Side-chain swaps in a minibinder against a SnoaL-like protein

The site on this target, a SnoaL-like domain-containing protein from Sphingomonadaceae, posed a problem of mixed chemistry. Aromatic and aliphatic side chains lay among acidic and basic ones, so a binder had to cover nonpolar surface while accommodating charges of both signs. All structures and binding effects reported here were computed, and none should be taken as an experimental measurement.

Target sequence: MDLEKRALAADLLHEFCWRADSGAGTGIAELFTDDATVATPHFRLAGREQIDAWFSERAKPGERTVRHLLSNLRFDEREDGTMEVTAYSMVTILLPTGEAARVAVGTSTDELVFEGGRALFARRQLDIAFEGRLPVDGGAA

Starting binder, 85 residues: SKRKRMVYAKIIIQRLVYEPRIYQEAGNRSDEELEKLNDELLEKLKKVKSLEEALKVLREVLSNVSKEELKKYEEHLIDIYRRAQ

The predicted pose of the binder on its target:
Amino acid sequence: MDLEKRALAADLLHEFCWRADSGAGTGIAELFTDDATVATPHFRLAGREQIDAWFSERAKPGERTVRHLLSNLRFDEREDGTMEVTAYSMVTILLPTGEAARVAVGTSTDELVFEGGRALFARRQLDIAFEGRLPVDGGAA
Amino acid sequence: SKRKRMVYAKIIIQRLVYEPRIYQEAGNRSDEELEKLNDELLEKLKKVKSLEEALKVLREVLSNVSKEELKKYEEHLIDIYRRAQ
Repeated sequence: MDLEKRALAADLLHEFCWRADSGAGTGIAELFTDDATVATPHFRLAGREQIDAWFSERAKPGERTVRHLLSNLRFDEREDGTMEVTAYSMVTILLPTGEAARVAVGTSTDELVFEGGRALFARRQLDIAFEGRLPVDGGAA
Repeated sequence: SKRKRMVYAKIIIQRLVYEPRIYQEAGNRSDEELEKLNDELLEKLKKVKSLEEALKVLREVLSNVSKEELKKYEEHLIDIYRRAQ
């Protein structure tokens, strides 16, 4: 197992979460290859342009609180030098007017390529185990 | 480019409609209803070739929001469309 690739892979997954949550989506598309795909039960994106449109600040006005939490990462380096990373994910989203956060818990499966000392997403797949609501007390609302 | 502007407009519409459905789904609509609405939206968006057509689709799928809220979404779509190059 290539420990440098593993470190780059973990950093990539964490950087996506940071940009999505604290960075308002700025620069998320740069973490992907040109032809990358994203798939969840709720939407599919094909190519860097759709990914940029979906995650950028251009997508929706308003302030929401989003947190992507990942754990239990598993790394599988392939014979062709790519890597599959699986993780448990918990994504919470609270709208400014919301009394409860939307929660999705599931498993992500990511295909990564390595170029110029960086890891990039070639494919992201989210399989949702369950969704629900998390009541919030004394939150931003 | 005009092609890039249309890609952004369609994805923005899908995201806006998708997010209200996610946050309103508890008690309002079944998963089957949401999947059907999403499929219908995607078919409509395939035929959109102009900003005016995109705004028409936006108004149709957000028909249950107030006029004030709809105007905000329309302005946001127009702004993103004009800024996407």

Each step applied one or more swaps to the current lead, the best binder up to that point, and was judged against it.

Step 1. Binder isoleucine 12, in helix 1, was changed to alanine. The isoleucine had only grazed target Ala53. Predicted binding improved, and the variant became the current lead. Ala12 made no steady contact, but binder Ile11 reached target Leu45, and binder Ile22 and Tyr23 gained backbone-mediated hydrogen bonds to target Arg102 and Ile93, respectively. Removing bulk may have let the helix settle more favorably.

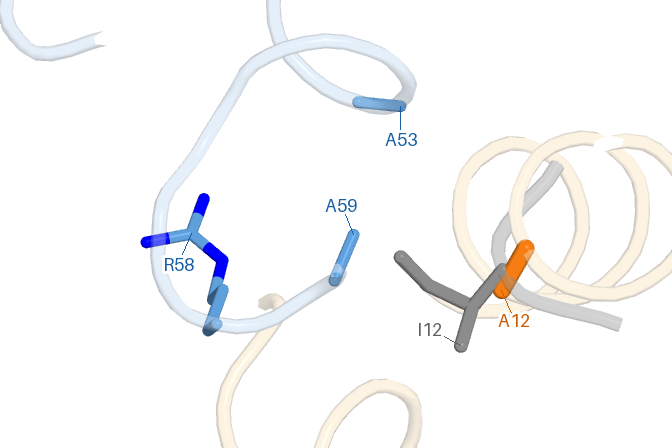
Isoleucine 12 to alanine, with the old side chain in gray, the new one in orange, and target Ala53, Arg58 and Ala59 in blue. The close-ups each come from a single predicted structure, whose polar contacts are dashed; the description keeps to bonds found in a majority of the models.

Step 2. Glutamate 19 to aspartate shortened a helix 1 residue that had brushed target Pro61, Arg64 and Leu95. Predicted affinity went down. Asp19 formed a salt bridge with target Arg64, but binder Ile11 left target Leu45 and binder Ile22 left target Arg102. Those losses may have outweighed the new charge pair.

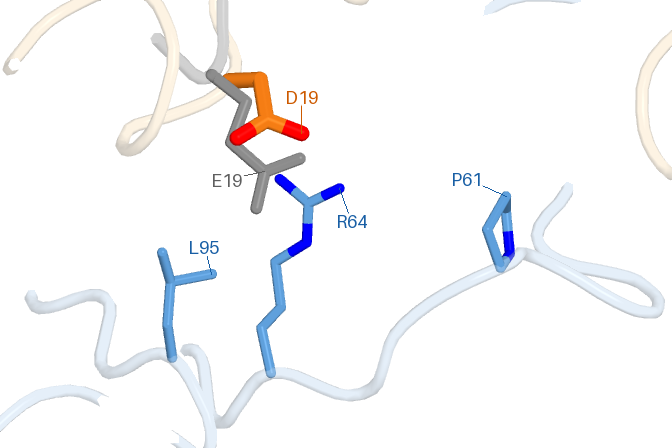
Glutamate 19 to aspartate, with target Pro61, Arg64 and Leu95.

Step 3. Arginine 3 to glutamate, isoleucine 22 to proline and aspartate 39 to serine were combined. Arg3 had paired with target Glu49, Ile22 had lain against target Arg102, and Asp39, in helix 2, had paired with target Arg44. The swaps appeared to leave modelled affinity much lower. The binder shifted, and none of the new residues held a contact. Lost charge pairing or helix distortion by proline could have been responsible.

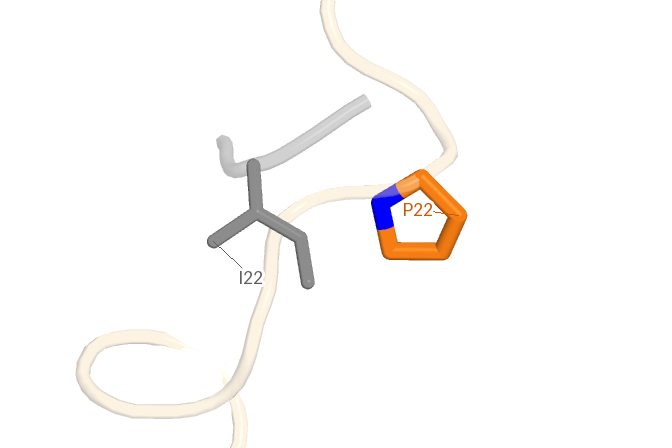
Isoleucine 22 to proline, with the old binder laid onto the new pose and no target residue near enough to draw.

Step 4. Tyrosine 8 to arginine, glutamate 19 to aspartate and arginine 21 to tyrosine were made together in helix 1. Tyr8 had hydrogen-bonded to target Asp52 and rested on Ala53, Glu19 had made only glancing contacts, and Arg21 had no steady partner. The prediction was a large decline from the current lead. Arg8 formed salt bridges with target Asp52 and Glu57, Asp19 paired with target Arg64, and Tyr21 lay on target Leu95. However, the binder moved and its Ile11 left target Leu45, so attractive local contacts may have come at a cost to overall fit.

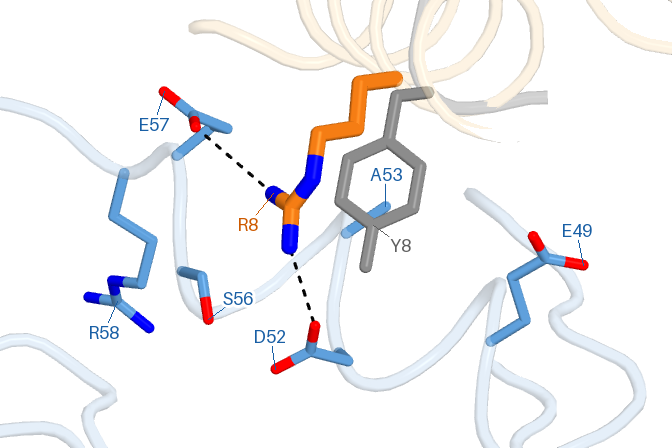
Tyrosine 8 to arginine, with target residues including Asp52, Ala53 and Glu57.

Step 5. Tyrosine 8 to arginine and arginine 21 to tyrosine were joined by arginine 29 to alanine, in a loop. Only Tyr8 had held steady contacts, with target Asp52 and Ala53. Computed binding was greatly reduced. Arg8 again paired with target Asp52 and Glu57, Tyr21 made a backbone hydrogen bond to target Arg102, and the pose shifted. Suspicion fell on the swaps shared with step 4, though neither had been isolated.

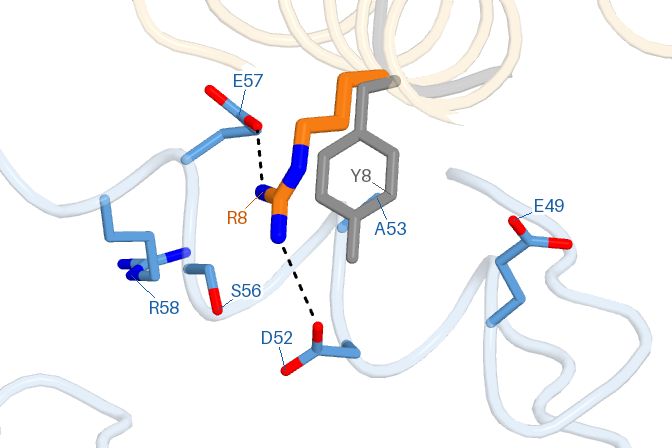
Tyrosine 8 to arginine, shown with target Glu49, Asp52, Ala53 and Glu57 among others.

Step 6. Arginine 21 to tyrosine was tested alone, at a position without steady target contact. Predicted affinity fell. Tyr21 found no partner, while binder Ile11 lost target Leu45, binder Tyr18 lost target Phe43, and binder Tyr23 lost its bond to target Ile93. The effect seemed indirect, and may have contributed to the two preceding declines.

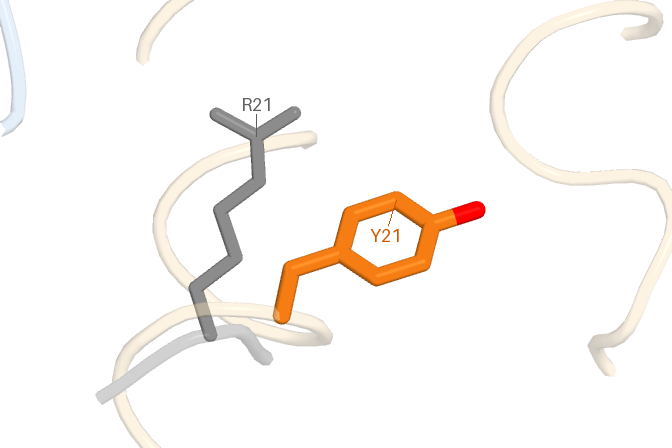
Arginine 21 to tyrosine, with no target residue close enough to show.

Step 7. Lysine 46 to arginine altered a helix 2 residue with no steady partner on the target. The swap appeared to leave predicted affinity about where it was, and the current lead was retained. Arg46 likewise made no contact, consistent with a position that tolerated an exchange of basic side chains.

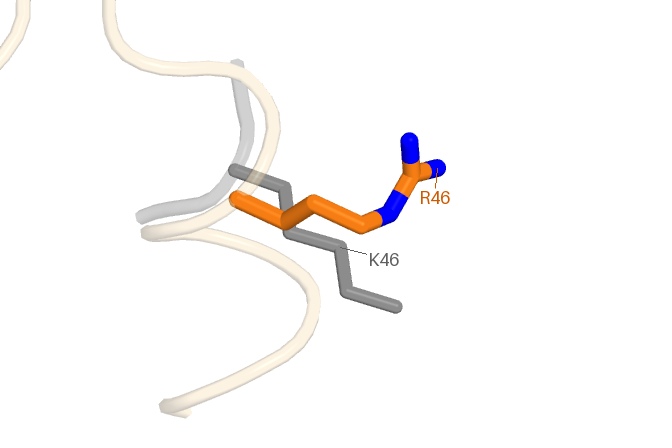
Lysine 46 to arginine, with no target residue within drawing range.

Step 8. Tyrosine 18 to isoleucine replaced a helix 1 ring that had rested on target His42, Phe43 and Trp54. The model indicated a decline from the current lead. Ile18 held none of those contacts, and binder Tyr23 lost target Ile93 and Leu95. A short, branched side chain probably could not span the aromatic cluster as a flat ring did.

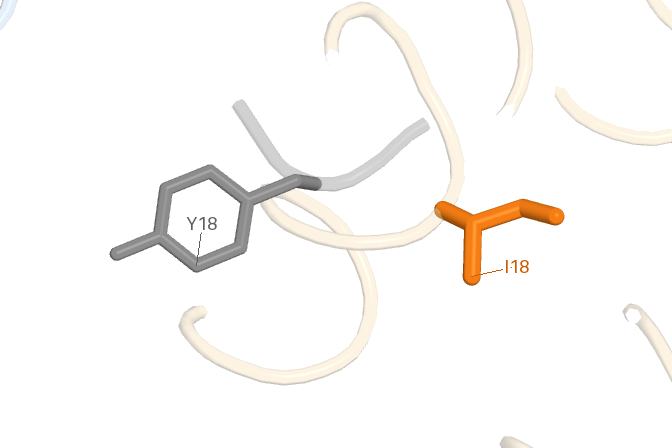
Tyrosine 18 to isoleucine, with the old binder laid onto the new pose and no target residue close enough to draw.

Step 9. Arginine 15 to glutamine, tyrosine 23 to arginine and asparagine 38 to alanine were combined. Arg15 had lain on target Trp54 and Lys60; Tyr23 had engaged target Ile93, Leu95, Arg102 and Arg133; and Asn38 had touched target Phe43. Predicted binding was sharply reduced, and the binder could not be placed reliably. Arg23 might have been repelled by the target's arginines, but the three swaps could not be separated.

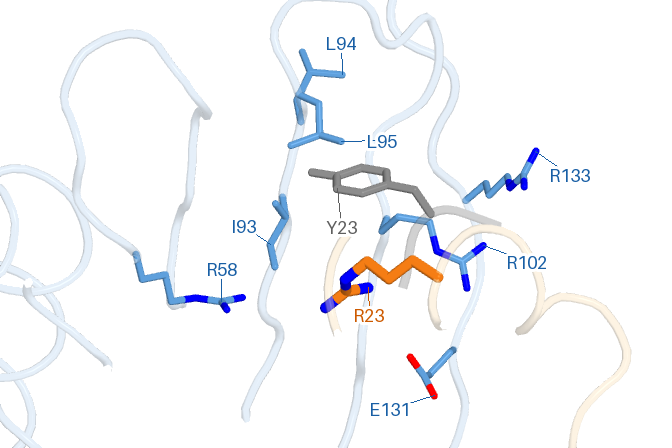
Tyrosine 23 to arginine, with target residues including Ile93, Leu95, Arg102 and Arg133.

Step 10. Tyrosine 23 to histidine was made alone, at the helix 1 position that had packed against target Leu95 and Arg102 and hydrogen-bonded to Ile93 and Arg133. Predicted affinity stayed about the same, and the swap was not adopted. His23 kept only the contact with target Leu95, suggesting that a smaller ring sufficed and the hydrogen bonds were dispensable.

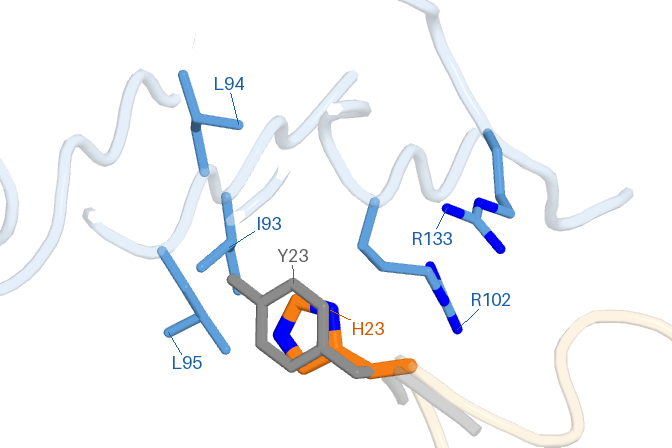
Tyrosine 23 to histidine, with target Ile93, Leu94, Leu95, Arg102 and Arg133.

Step 11. Lysine 4 to tyrosine changed a residue early in helix 1 that had just reached target Glu49. It appeared to leave modelled affinity far lower, with no dependable placement of the binder. Lost attraction to an acidic patch was a possible cause, but so faint a contact did not explain so large an effect.

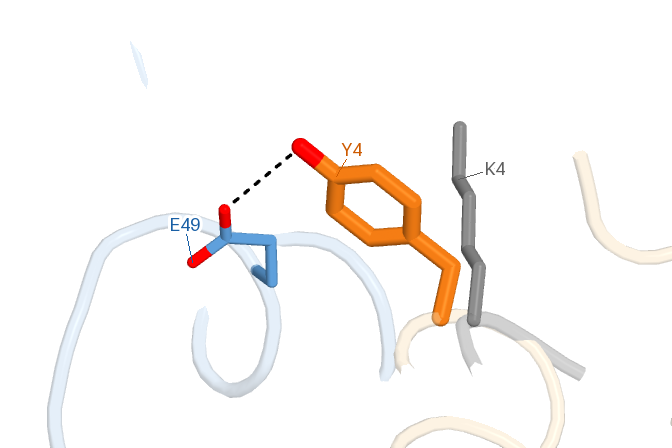
Lysine 4 to tyrosine, with target Glu49.

Step 12. Arginine 15 to aspartate reversed the charge of a helix 1 residue that had packed on target Trp54 and Lys60, near the positive charges of Lys60 and Arg64. The prediction was a steep decline from the current lead, and no credible complex emerged. Arginine's long side chain, lying against the tryptophan, probably mattered more than the nearby like charges.

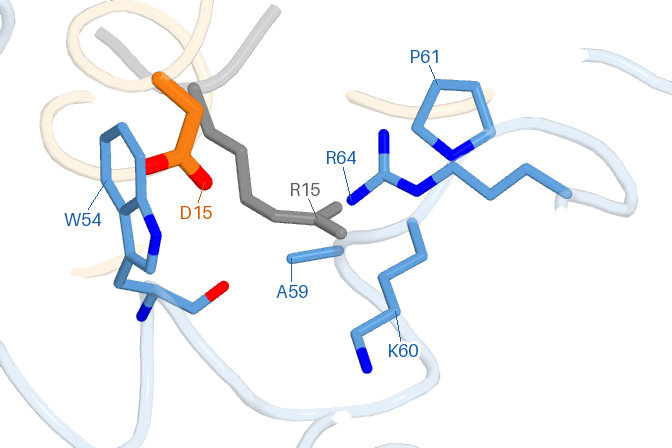
Arginine 15 to aspartate, with the variant laid onto the earlier design's pose and target Trp54, Lys60 and Arg64 among those drawn.

Step 13. Arginine 3 to glutamate, arginine 15 to glutamate and isoleucine 22 to leucine were combined. The old residues had contacted target Glu49, Trp54 with Lys60, and Arg102, respectively. Computed binding was much reduced, and the binder's position was again uncertain. No single swap could be blamed, although every variant lacking Arg15 had now lost a reliable pose.

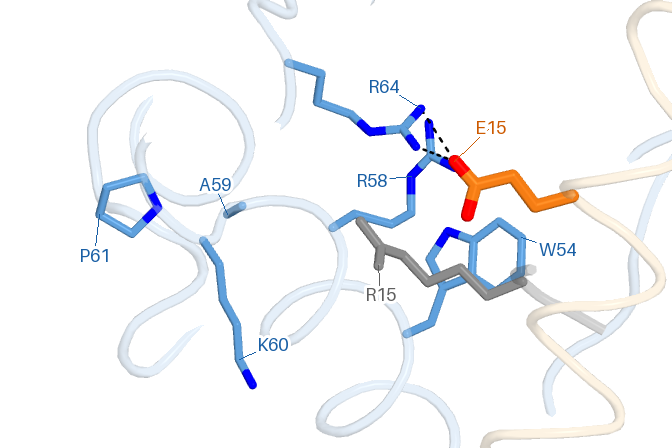
Arginine 15 to glutamate, with target residues including Trp54, Arg58, Lys60 and Arg64.

Step 14. Tyrosine 8 to arginine, glutamate 19 to aspartate and proline 20 to isoleucine were made together. Tyr8 had touched target Asp52 and Ala53, Glu19 had skimmed target Pro61, Arg64 and Leu95, and Pro20 had no steady contact. Predicted affinity went up, and all three swaps were carried into the new current lead. Arg8 paired with target Asp52 and Glu57, Asp19 paired with target Arg64, and Ile20 made no contact. This variant differed from that of step 4 only in having Ile20 and keeping Arg21. Removing proline may have regularized helix 1 and let the salt bridges pay off, but that swap was never tested alone.

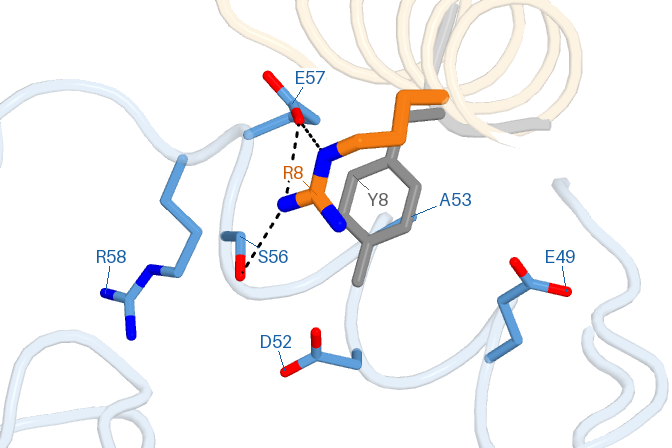
Tyrosine 8 to arginine, beside target residues including Asp52, Ala53, Ser56 and Glu57.

Step 15. Arginine 21 to tyrosine was repeated in the new background, where Arg21 had lightly touched target His42. It appeared to leave predicted affinity lower. Tyr21 had no steady partner, and binder Gln14 and Asp31 lost hydrogen bonds to the backbone of target Arg44 and Ile128, respectively. As in step 6, the cost seemed indirect.

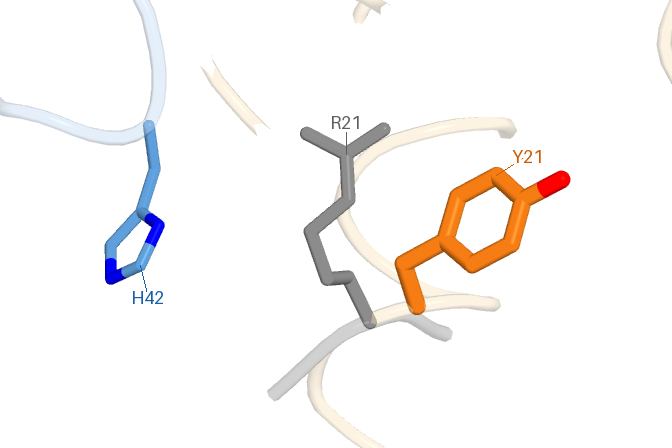
Arginine 21 to tyrosine, with target His42.

Step 16. Isoleucine 11 to arginine, arginine 21 to asparagine and glycine 27 to asparagine were combined. Ile11 had nestled against target Gln50, Ala53 and Trp54, while Arg21 and the loop residue Gly27 had grazed target His42 and Glu131, respectively. The model indicated a large decline from the current lead and gave no trustworthy pose. Forcing a charge into the nonpolar contact at position 11 was a plausible, unisolated cause.

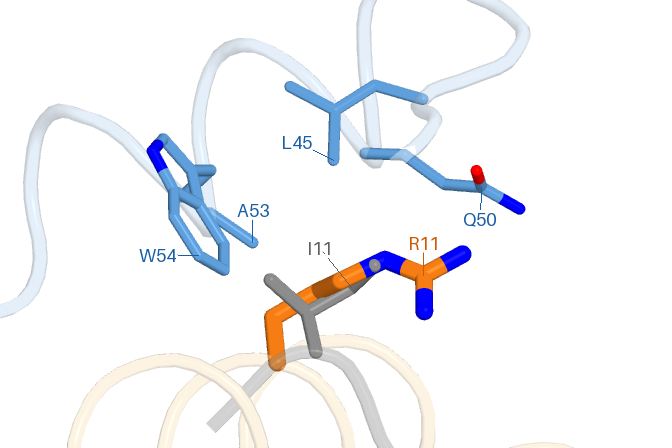
Isoleucine 11 to arginine, with target Leu45, Gln50, Ala53 and Trp54.

Step 17. Tyrosine 18 to arginine, aspartate 31 to methionine and isoleucine 80 to valine were combined. Tyr18 had covered the target's aromatic cluster; Asp31, in helix 2, had touched target Pro41 and hydrogen-bonded to the Ile128 backbone; and Ile80, in helix 4, had rested on target Glu57. Predicted binding was greatly reduced. In a shifted pose, Arg18 kept target His42 and Trp54 but lost Phe43 and approached the like charge of Arg102. Met31 only grazed target Glu131, and Val80 made no steady contact. Any of these changes could have contributed.

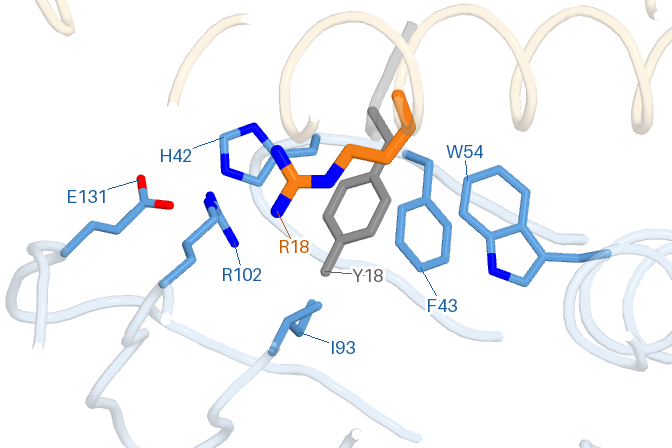
Tyrosine 18 to arginine, with target residues including His42, Phe43, Trp54 and Arg102.

The best design overall came from step 14 and carried Arg8, Ala12, Asp19 and Ile20. It was predicted to bind far better than the starting binder, with a confidently modelled interface.

Final binder: SKRKRMVRAKIAIQRLVYDIRIYQEAGNRSDEELEKLNDELLEKLKKVKSLEEALKVLREVLSNVSKEELKKYEEHLIDIYRRAQ

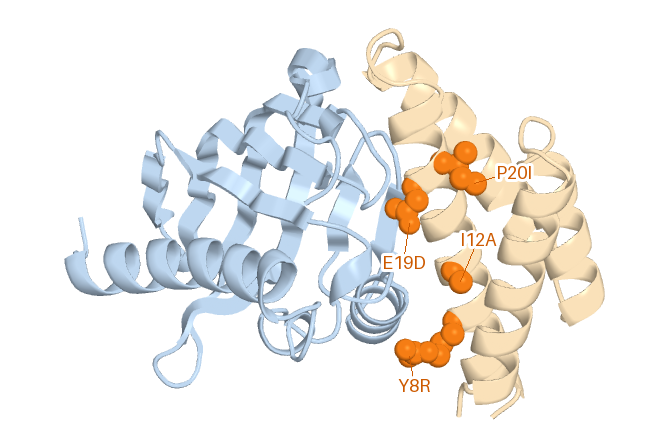
The whole final complex, with the target in pale blue, the binder in pale orange, and side chains that differ from the start as orange spheres.

For this target, the predictions favored a helix 1 face gathered around target Trp54, with nonpolar Ile11, Gln14, long Arg15 and aromatic Tyr18. Single swaps supported positions 15 and 18 most directly. Further along, a tyrosine or histidine ring at binder position 23 suited target Leu95, and a small residue was preferred at position 12.

Around this core, the favored design set binder Arg3 and Arg8 against target Glu49, Asp52 and Glu57, and binder Asp19 and Asp39 against target Arg64 and Arg44. Helix 2 added packing on target Pro41 and His42. Arg8 and Asp19 were favored only in the variant that also carried Ile20. The predictions argued against an acid at position 15, isoleucine at 18, and tyrosine at 4 or 21, and less certainly against a charge at 11. They also cautioned against judging a swap by a new salt bridge without checking the rest of the interface.